Client: Which surface of the target does this nanobody cover?

Consultant: Mostly β-strands, plus nearby loop residues, on a bacterial (S)-ureidoglycine aminohydrolase cupin domain-containing protein.

Client: Here is the target: MKDVYIRKPNDKERRLLESCPIWEHEPAQWDAEYDERCETCLIIEGTAVVSGSDGQTYAFTRGDLVTFRPNMSCVWKVLEKIRKHYLFDMDTDEHSASS

And the starting nanobody, numbered sequentially along its chain: QWQLVESGGGLVQAGGSLRLSCTASGFTYRILAMGWYRQTAGNEREWVAFISSRGSTIYADSVKGRFTISRDNAKNTVYLQMNSLKPEDTAVYYCAALTIDDGDPERSIYEYWGQGTPVTVSS

Structure prediction before any mutation:
Amino acid sequence: MKDVYIRKPNDKERRLLESCPIWEHEPAQWDAEYDERCETCLIIEGTAVVSGSDGQTYAFTRGDLVTFRPNMSCVWKVLEKIRKHYLFDMDTDEHSASS
Amino acid sequence: QWQLVESGGGLVQAGGSLRLSCTASGFTYRILAMGWYRQTAGNEREWVAFISSRGSTIYADSVKGRFTISRDNAKNTVYLQMNSLKPEDTAVYYCAALTIDDGDPERSIYEYWGQGTPVTVSS
């Protein structure tokens, strides 16, 4: 099981995420801990690299749909200022309606 | 064949300075960033400083204000200027390059390491 999944969004996903809050960060590196929620992001600016506890390194950039595994420990490295929309538990939990 | 050629290590007294350099050549994939890690005996490597292909820099808190990373784009070379050195900076310093395969739908990331350059800071 991968720590991070990266693909292109379909039109429905893009529209949904474009309505969600934006997070941004200047170039930096830090250790991150994800909680029990599954975070899905639409990257709209910048480039970052995430090194997961699975021993893999993932890069993502403008136009990518990125999903981070719940409870992941990782190292974030922002190479160029990043801006992304984010949404928790997009497909199946209380945010997305009944499950 | 890819290469990371490092130089500049050595022995220096506390308070002194050293300048490390690393030249990258022969890489098939696009270099996203280059940087330096260091490792003391019995410990995992820790990152030190990183510079992106566009010139953005990041530094570990332990070296901020003392170390400066820079890049000569024409020579594909990065430099680490280490000032105000302390005994705790003693380590083997590894040049590293992060590359990306733009032609891979997964956009695979590869990280490459130099041979390492010993730095000893005596008290």

Where do they meet?

Consultant: The binder's CDR2 lies against target Pro27, Ala28, Lys77, Leu79 and Glu80, while CDR3 reaches target Lys2, Thr57, Ala59, Asp64 and Lys77. All structures and outcomes here are predicted, not measured.

Client: Is the binder worse after mutating arginine 54 to serine and serine 108 to isoleucine?

Consultant: No, it is predicted to bind better, and becomes the working design. In CDR2, Ser54 hydrogen-bonds to target Glu80, where arginine only packed. In CDR3, Ile108 rests on target Gln56 and Tyr58, where serine had no steady partner. Binder Ala33 also gains contact with target Leu79, and binder Arg107 with Ile6 and Ala59. Either mutation could be responsible.

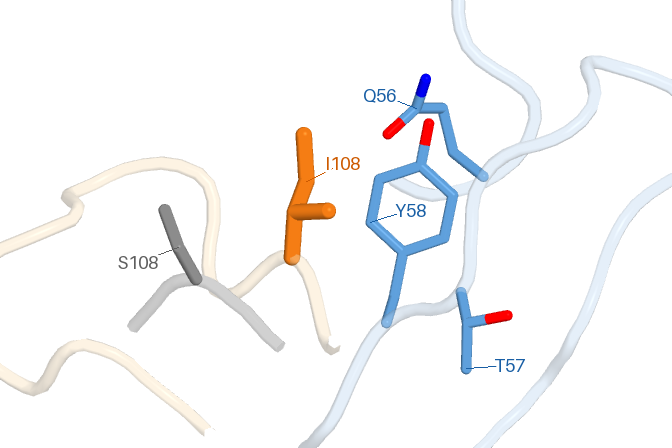
Serine 108 (gray) to isoleucine (orange), beside target Gln56, Thr57 and Tyr58 (blue). Only one of the repeated predictions is pictured each time, with dashes for its possible hydrogen bonds; the text follows the consensus of the predictions, so the two can differ.

Client: Predict the consequence of glutamate 106 to aspartate with arginine 107 to glycine.

Consultant: Probably stronger engagement, so both are kept. Asp106 preserves the salt bridge to target Lys2, and Gly107 the backbone hydrogen bond to Ala59. Losing arginine sacrifices contacts with target Ile6 and Asp64, but may relieve repulsion from Lys8.

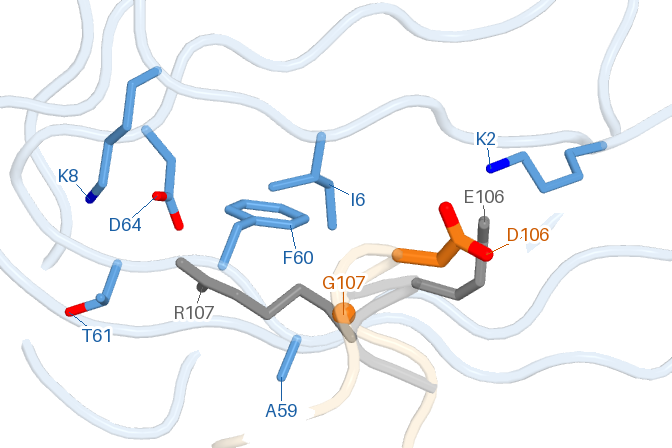
Glutamate 106 to aspartate and arginine 107 to glycine, near target Lys2, Lys8 and Ala59.

Client: Tell me plainly whether glycine 107 to arginine with isoleucine 108 to proline helps or harms.

Consultant: It harms predicted binding greatly. No reliable complex emerges to show the former contacts with target Gln56, Tyr58 and Ala59. Earlier designs accommodate Arg107, so I suspect proline distorts the backbone pairing.

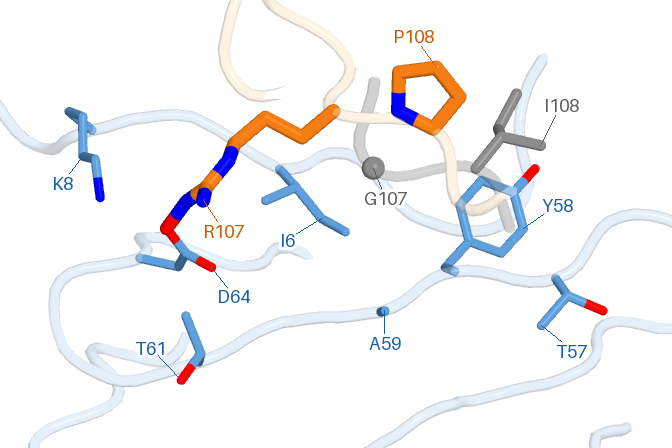
Glycine 107 to arginine and isoleucine 108 to proline, near target Tyr58 and Ala59.

Client: Is aspartate 106 to tyrosine with isoleucine 108 to tyrosine a gain-of-binding variant?

Consultant: No, it is expected to lose heavily, and its placement is uncertain. Tyrosine cannot replace the salt bridge to target Lys2, and a ring at 108 may crowd target Tyr58.

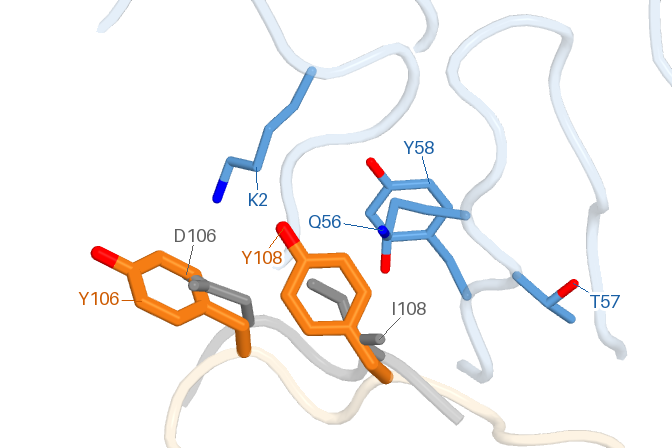
Aspartate 106 and isoleucine 108 to tyrosines, overlaid on the earlier pose near target Lys2 and Tyr58.

Client: Is binding worse after phenylalanine 50 to asparagine and serine 52 to threonine?

Consultant: Yes, far worse in prediction, with no dependable arrangement. Phe50 only grazes target Lys77, whereas Ser52 sits against Leu79 and hydrogen-bonds to Glu80. Threonine's extra methyl may not fit, or phenylalanine may support CDR2.

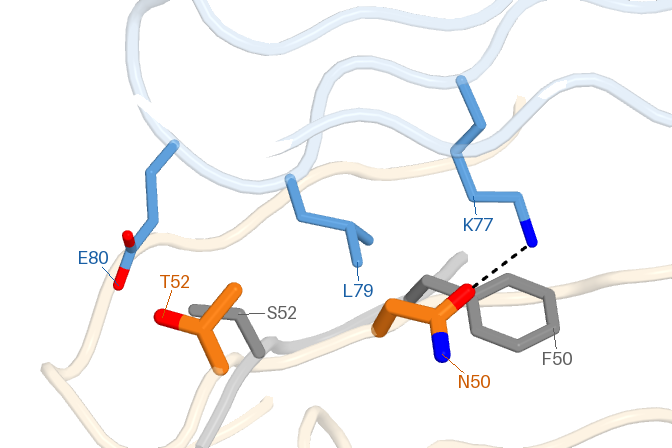
Phenylalanine 50 to asparagine and serine 52 to threonine, beside target Lys77, Leu79 and Glu80.

Client: What follows from threonine 57 to leucine with glycine 107 to tyrosine?

Consultant: Probably much weaker engagement. Binder position 57 skims target Pro27 either way. Tyr107 keeps the backbone bond to target Ala59 and adds packing on Ile6, so the contacts don't explain the loss.

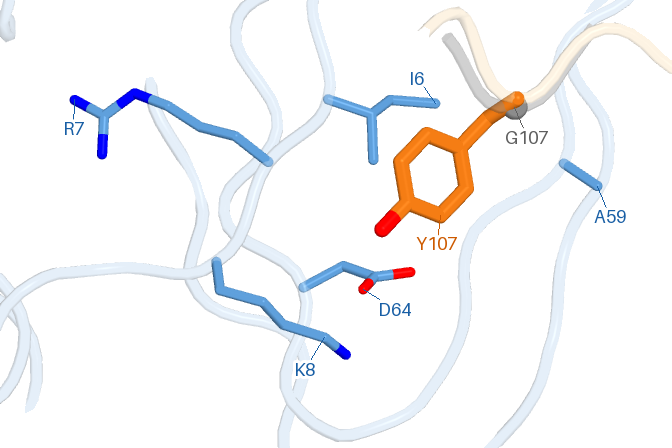
Glycine 107 to tyrosine, near target Ile6 and Ala59.

Client: Does leucine 32 to valine with threonine 57 to leucine help or harm?

Consultant: It harms predicted binding, and the binder sits differently. In CDR1, Leu32 brushes target Val49, Ala59 and Leu79, while Val32 settles against the target's Thr57. The binder's Leu57 loses touch with target Pro27. Neither mutation can be blamed alone.

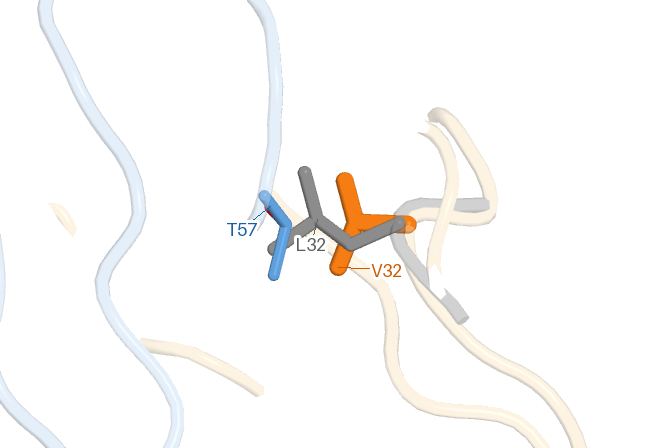
Leucine 32 to valine beside target Thr57, with the old binder overlaid on the new pose.

Client: Should aspartate 106 to serine with glycine 107 to tyrosine count as a gain?

Consultant: No, computed binding falls sharply. Ser106 gives up the salt bridge to target Lys2, while Tyr107 again meets Ile6 and Ala59. Both Tyr107 variants fare badly, which casts suspicion on that ring without isolating it.

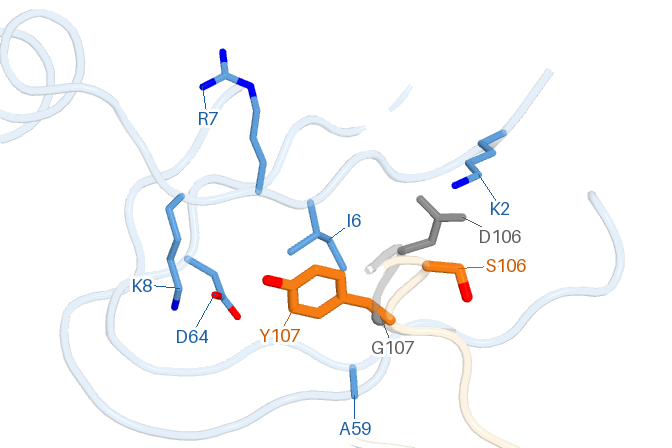
Aspartate 106 to serine and glycine 107 to tyrosine, near target Lys2 and Ile6.

Client: Is the binder worse with serine 56 to phenylalanine and proline 105 to methionine?

Consultant: Yes, it is modelled as much worse, without a trustworthy placement. Phenylalanine lacks the hydroxyl that bonds to target Glu80. Pro105 hardly reaches target Ile6, but may stiffen CDR3.

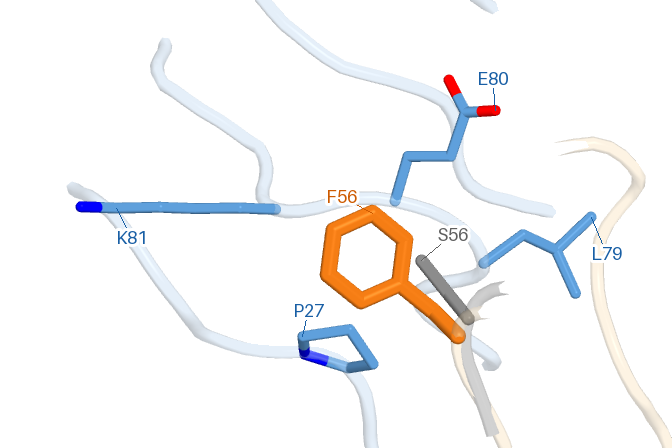
Serine 56 to phenylalanine, near target Pro27 and Glu80.

Client: Predict the effect of leucine 98 to phenylalanine with isoleucine 109 to glutamine.

Consultant: Probably far weaker engagement, with the complex unresolved. Leu98 leans on target Lys77, and Ile109 covers target Val49, Thr57 and Ala59. Polar glutamine plausibly suits that patch poorly, and phenylalanine may be too bulky.

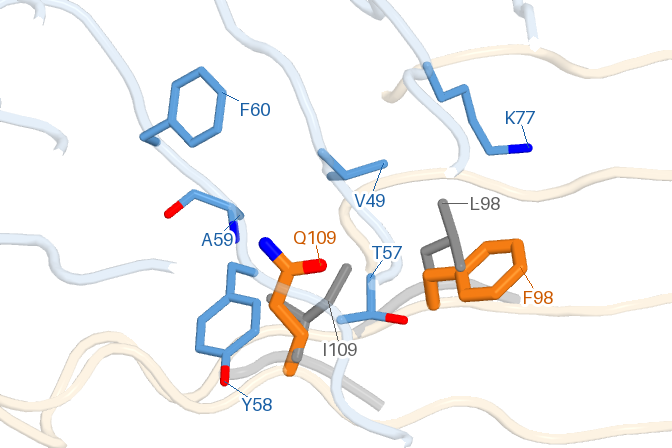
Leucine 98 to phenylalanine and isoleucine 109 to glutamine, overlaid on the earlier pose near target Val49 and Lys77.

Client: Plainly, does serine 56 to glycine with isoleucine 108 to proline help?

Consultant: It harms expected binding severely, leaving no convincing fit. Glycine removes the hydroxyl facing target Glu80, and proline again replaces the side chain lying on target Gln56 and Tyr58.

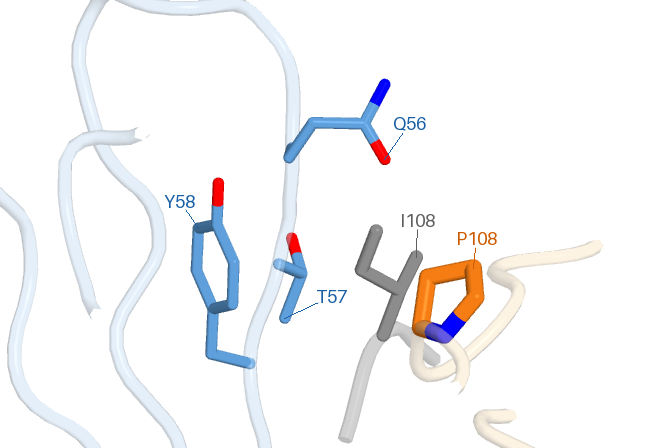
Isoleucine 108 to proline, overlaid on the earlier pose near target Gln56 and Tyr58.

Client: Does serine 52 to tyrosine with leucine 98 to tyrosine gain binding?

Consultant: No, a large loss is predicted, and the geometry is uncertain. The rings may overfill the spaces where Ser52 meets target Leu79 and Glu80, and Leu98 meets Lys77.

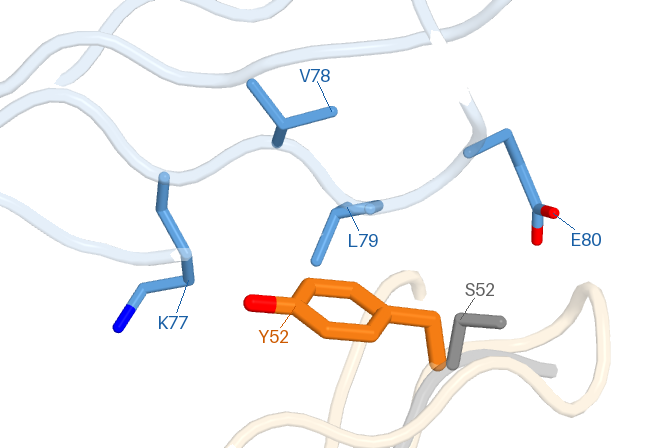
Serine 52 to tyrosine, overlaid on the earlier pose near target Leu79 and Glu80.

Client: Is binding poorer after alanine 33 to tyrosine and serine 54 to histidine?

Consultant: Yes, far poorer by prediction, with no settled orientation. Ala33 nestles against target Leu79 and Ser54 bonds to Glu80, so larger residues may prevent that close approach.

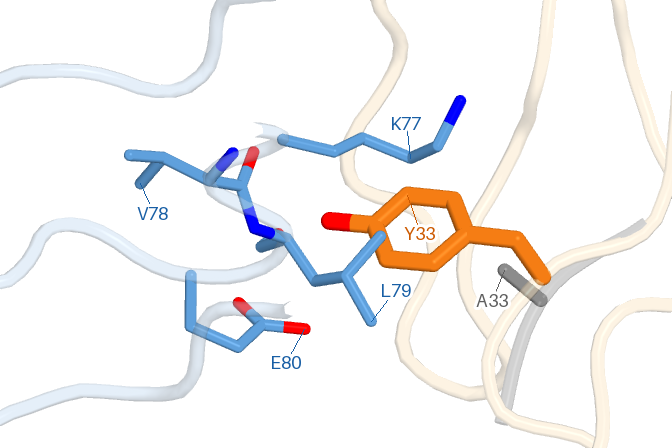
Alanine 33 to tyrosine, overlaid on the earlier pose near target Leu79.

Client: What do you expect from isoleucine 108 to aspartate with isoleucine 109 to valine?

Consultant: I expect much weaker engagement. Asp108 only skims target Gln56 and Tyr58, where isoleucine packed. Val109 retains the backbone bond to target Thr57 and packs there, making aspartate the likelier culprit.

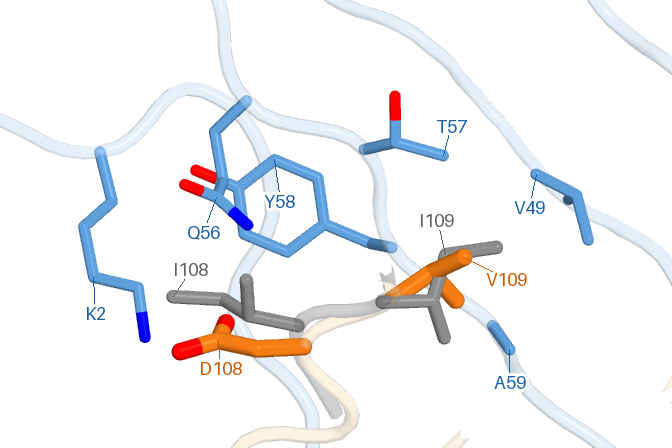
Isoleucine 108 to aspartate and isoleucine 109 to valine, along target Gln56 to Ala59.

Client: Does serine 54 to arginine with isoleucine 108 to aspartate help or harm?

Consultant: It harms modelled binding badly, and no credible complex results. Serine's bond to target Glu80 is given up, and a charge again replaces the nonpolar side chain against target Tyr58.

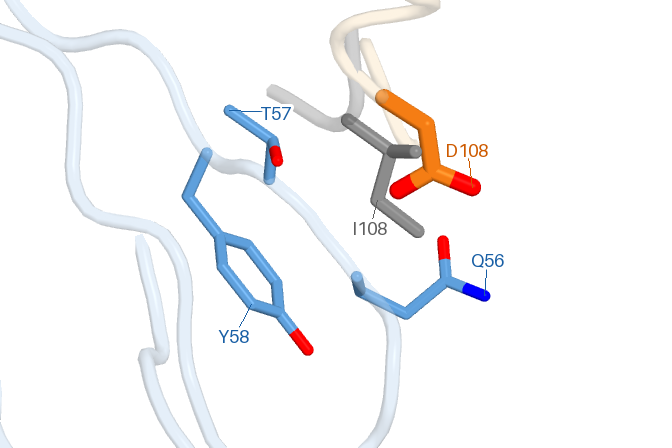
Isoleucine 108 to aspartate, overlaid on the earlier pose near target Gln56 and Tyr58.

Client: Is serine 52 to lysine with isoleucine 58 to tryptophan a gain?

Consultant: No, predicted binding drops steeply, and the binder cannot be placed reliably. Lysine could complement target Glu80, but may be too long for serine's niche. Tryptophan may overflow isoleucine's seat on target Pro27, Ala28 and Lys77.

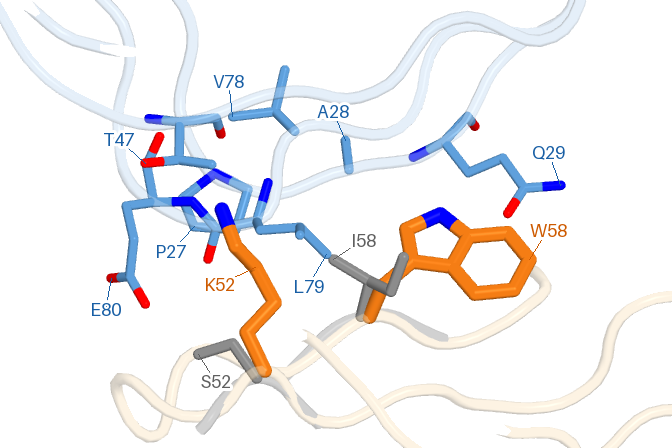
Serine 52 to lysine and isoleucine 58 to tryptophan, overlaid on the earlier pose near target Pro27 and Glu80.

Client: Is the binder worse after isoleucine 109 to valine alone?

Consultant: No, it is predicted to bind better, and becomes the working design. Valine keeps the backbone bond to target Thr57 and packing on Thr57 and Ala59, trading Val49 for Tyr58. The shorter branch may fit this strand more snugly. This also points to Asp108 as the problem in their earlier pairing.

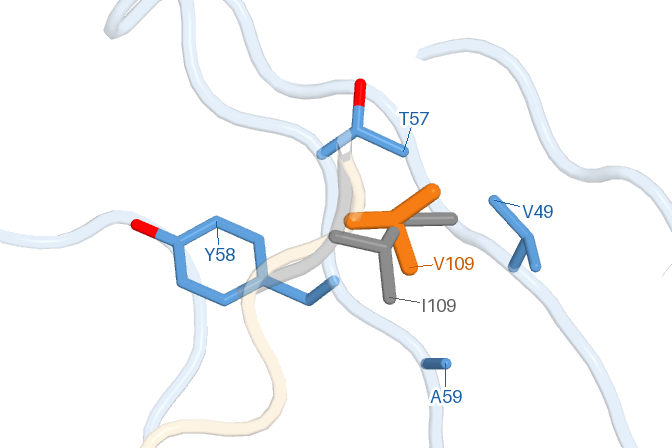
Isoleucine 109 to valine, beside target Val49, Thr57, Tyr58 and Ala59.

Client: Predict the consequence of serine 56 to phenylalanine with isoleucine 58 to proline.

Consultant: Much weaker engagement is expected. Phe56 touches target Pro27 and Glu80 but loses serine's hydrogen bonds to Glu80 and the Leu79 backbone, while Pro58 loses target Lys77. New contacts elsewhere, including a salt bridge from binder Glu111 to Lys77, apparently don't compensate.

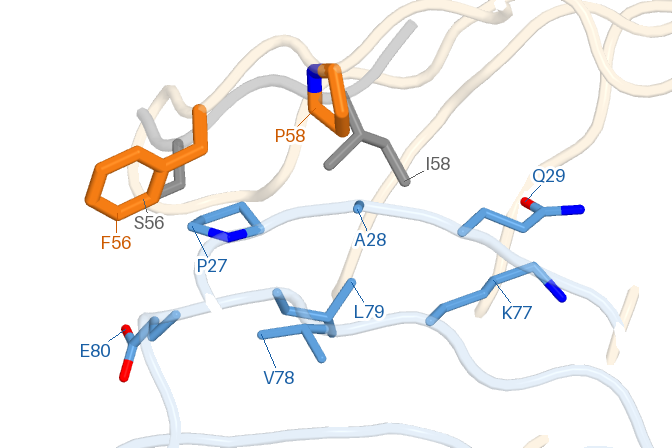
Serine 56 to phenylalanine and isoleucine 58 to proline, near target Pro27, Lys77 and Glu80.

Client: Which design ranks best overall?

Consultant: The one carrying Ser54, Asp106, Gly107, Ile108 and Val109, predicted to bind far better than the start, with a confident interface: QWQLVESGGGLVQAGGSLRLSCTASGFTYRILAMGWYRQTAGNEREWVAFISSSGSTIYADSVKGRFTISRDNAKNTVYLQMNSLKPEDTAVYYCAALTIDDGDPDGIVYEYWGQGTPVTVSS

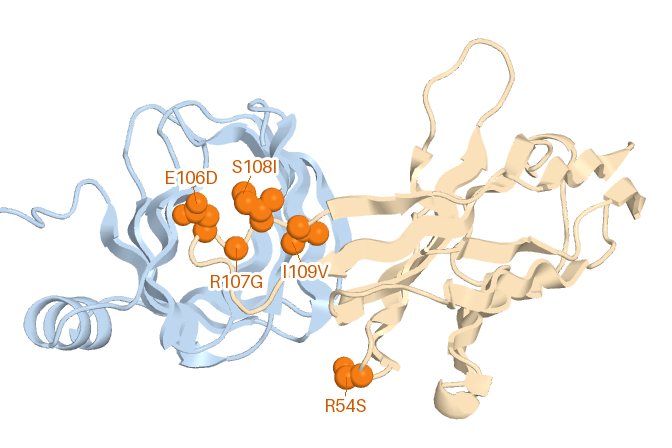
The final complex, with target pale blue, binder pale orange and mutated side chains as orange spheres.

Client: So what does this target want?

Consultant: The predictions favor small binder residues around target Leu79 and Glu80: Ala33 for packing, and serines 52, 54 and 56 for hydrogen bonds. Nonpolar Trp47, Ile58 and Leu98 cover target Pro27 to Gln29 and Lys77.

In CDR3, they favor backbone pairing from Gly107 and Val109 to target Ala59 and Thr57, branched nonpolar side chains at 108 and 109, and an acid at 106 facing target Lys2. They disfavor bulk at the small positions and proline or aspartate at 108, although those warnings come from paired mutations.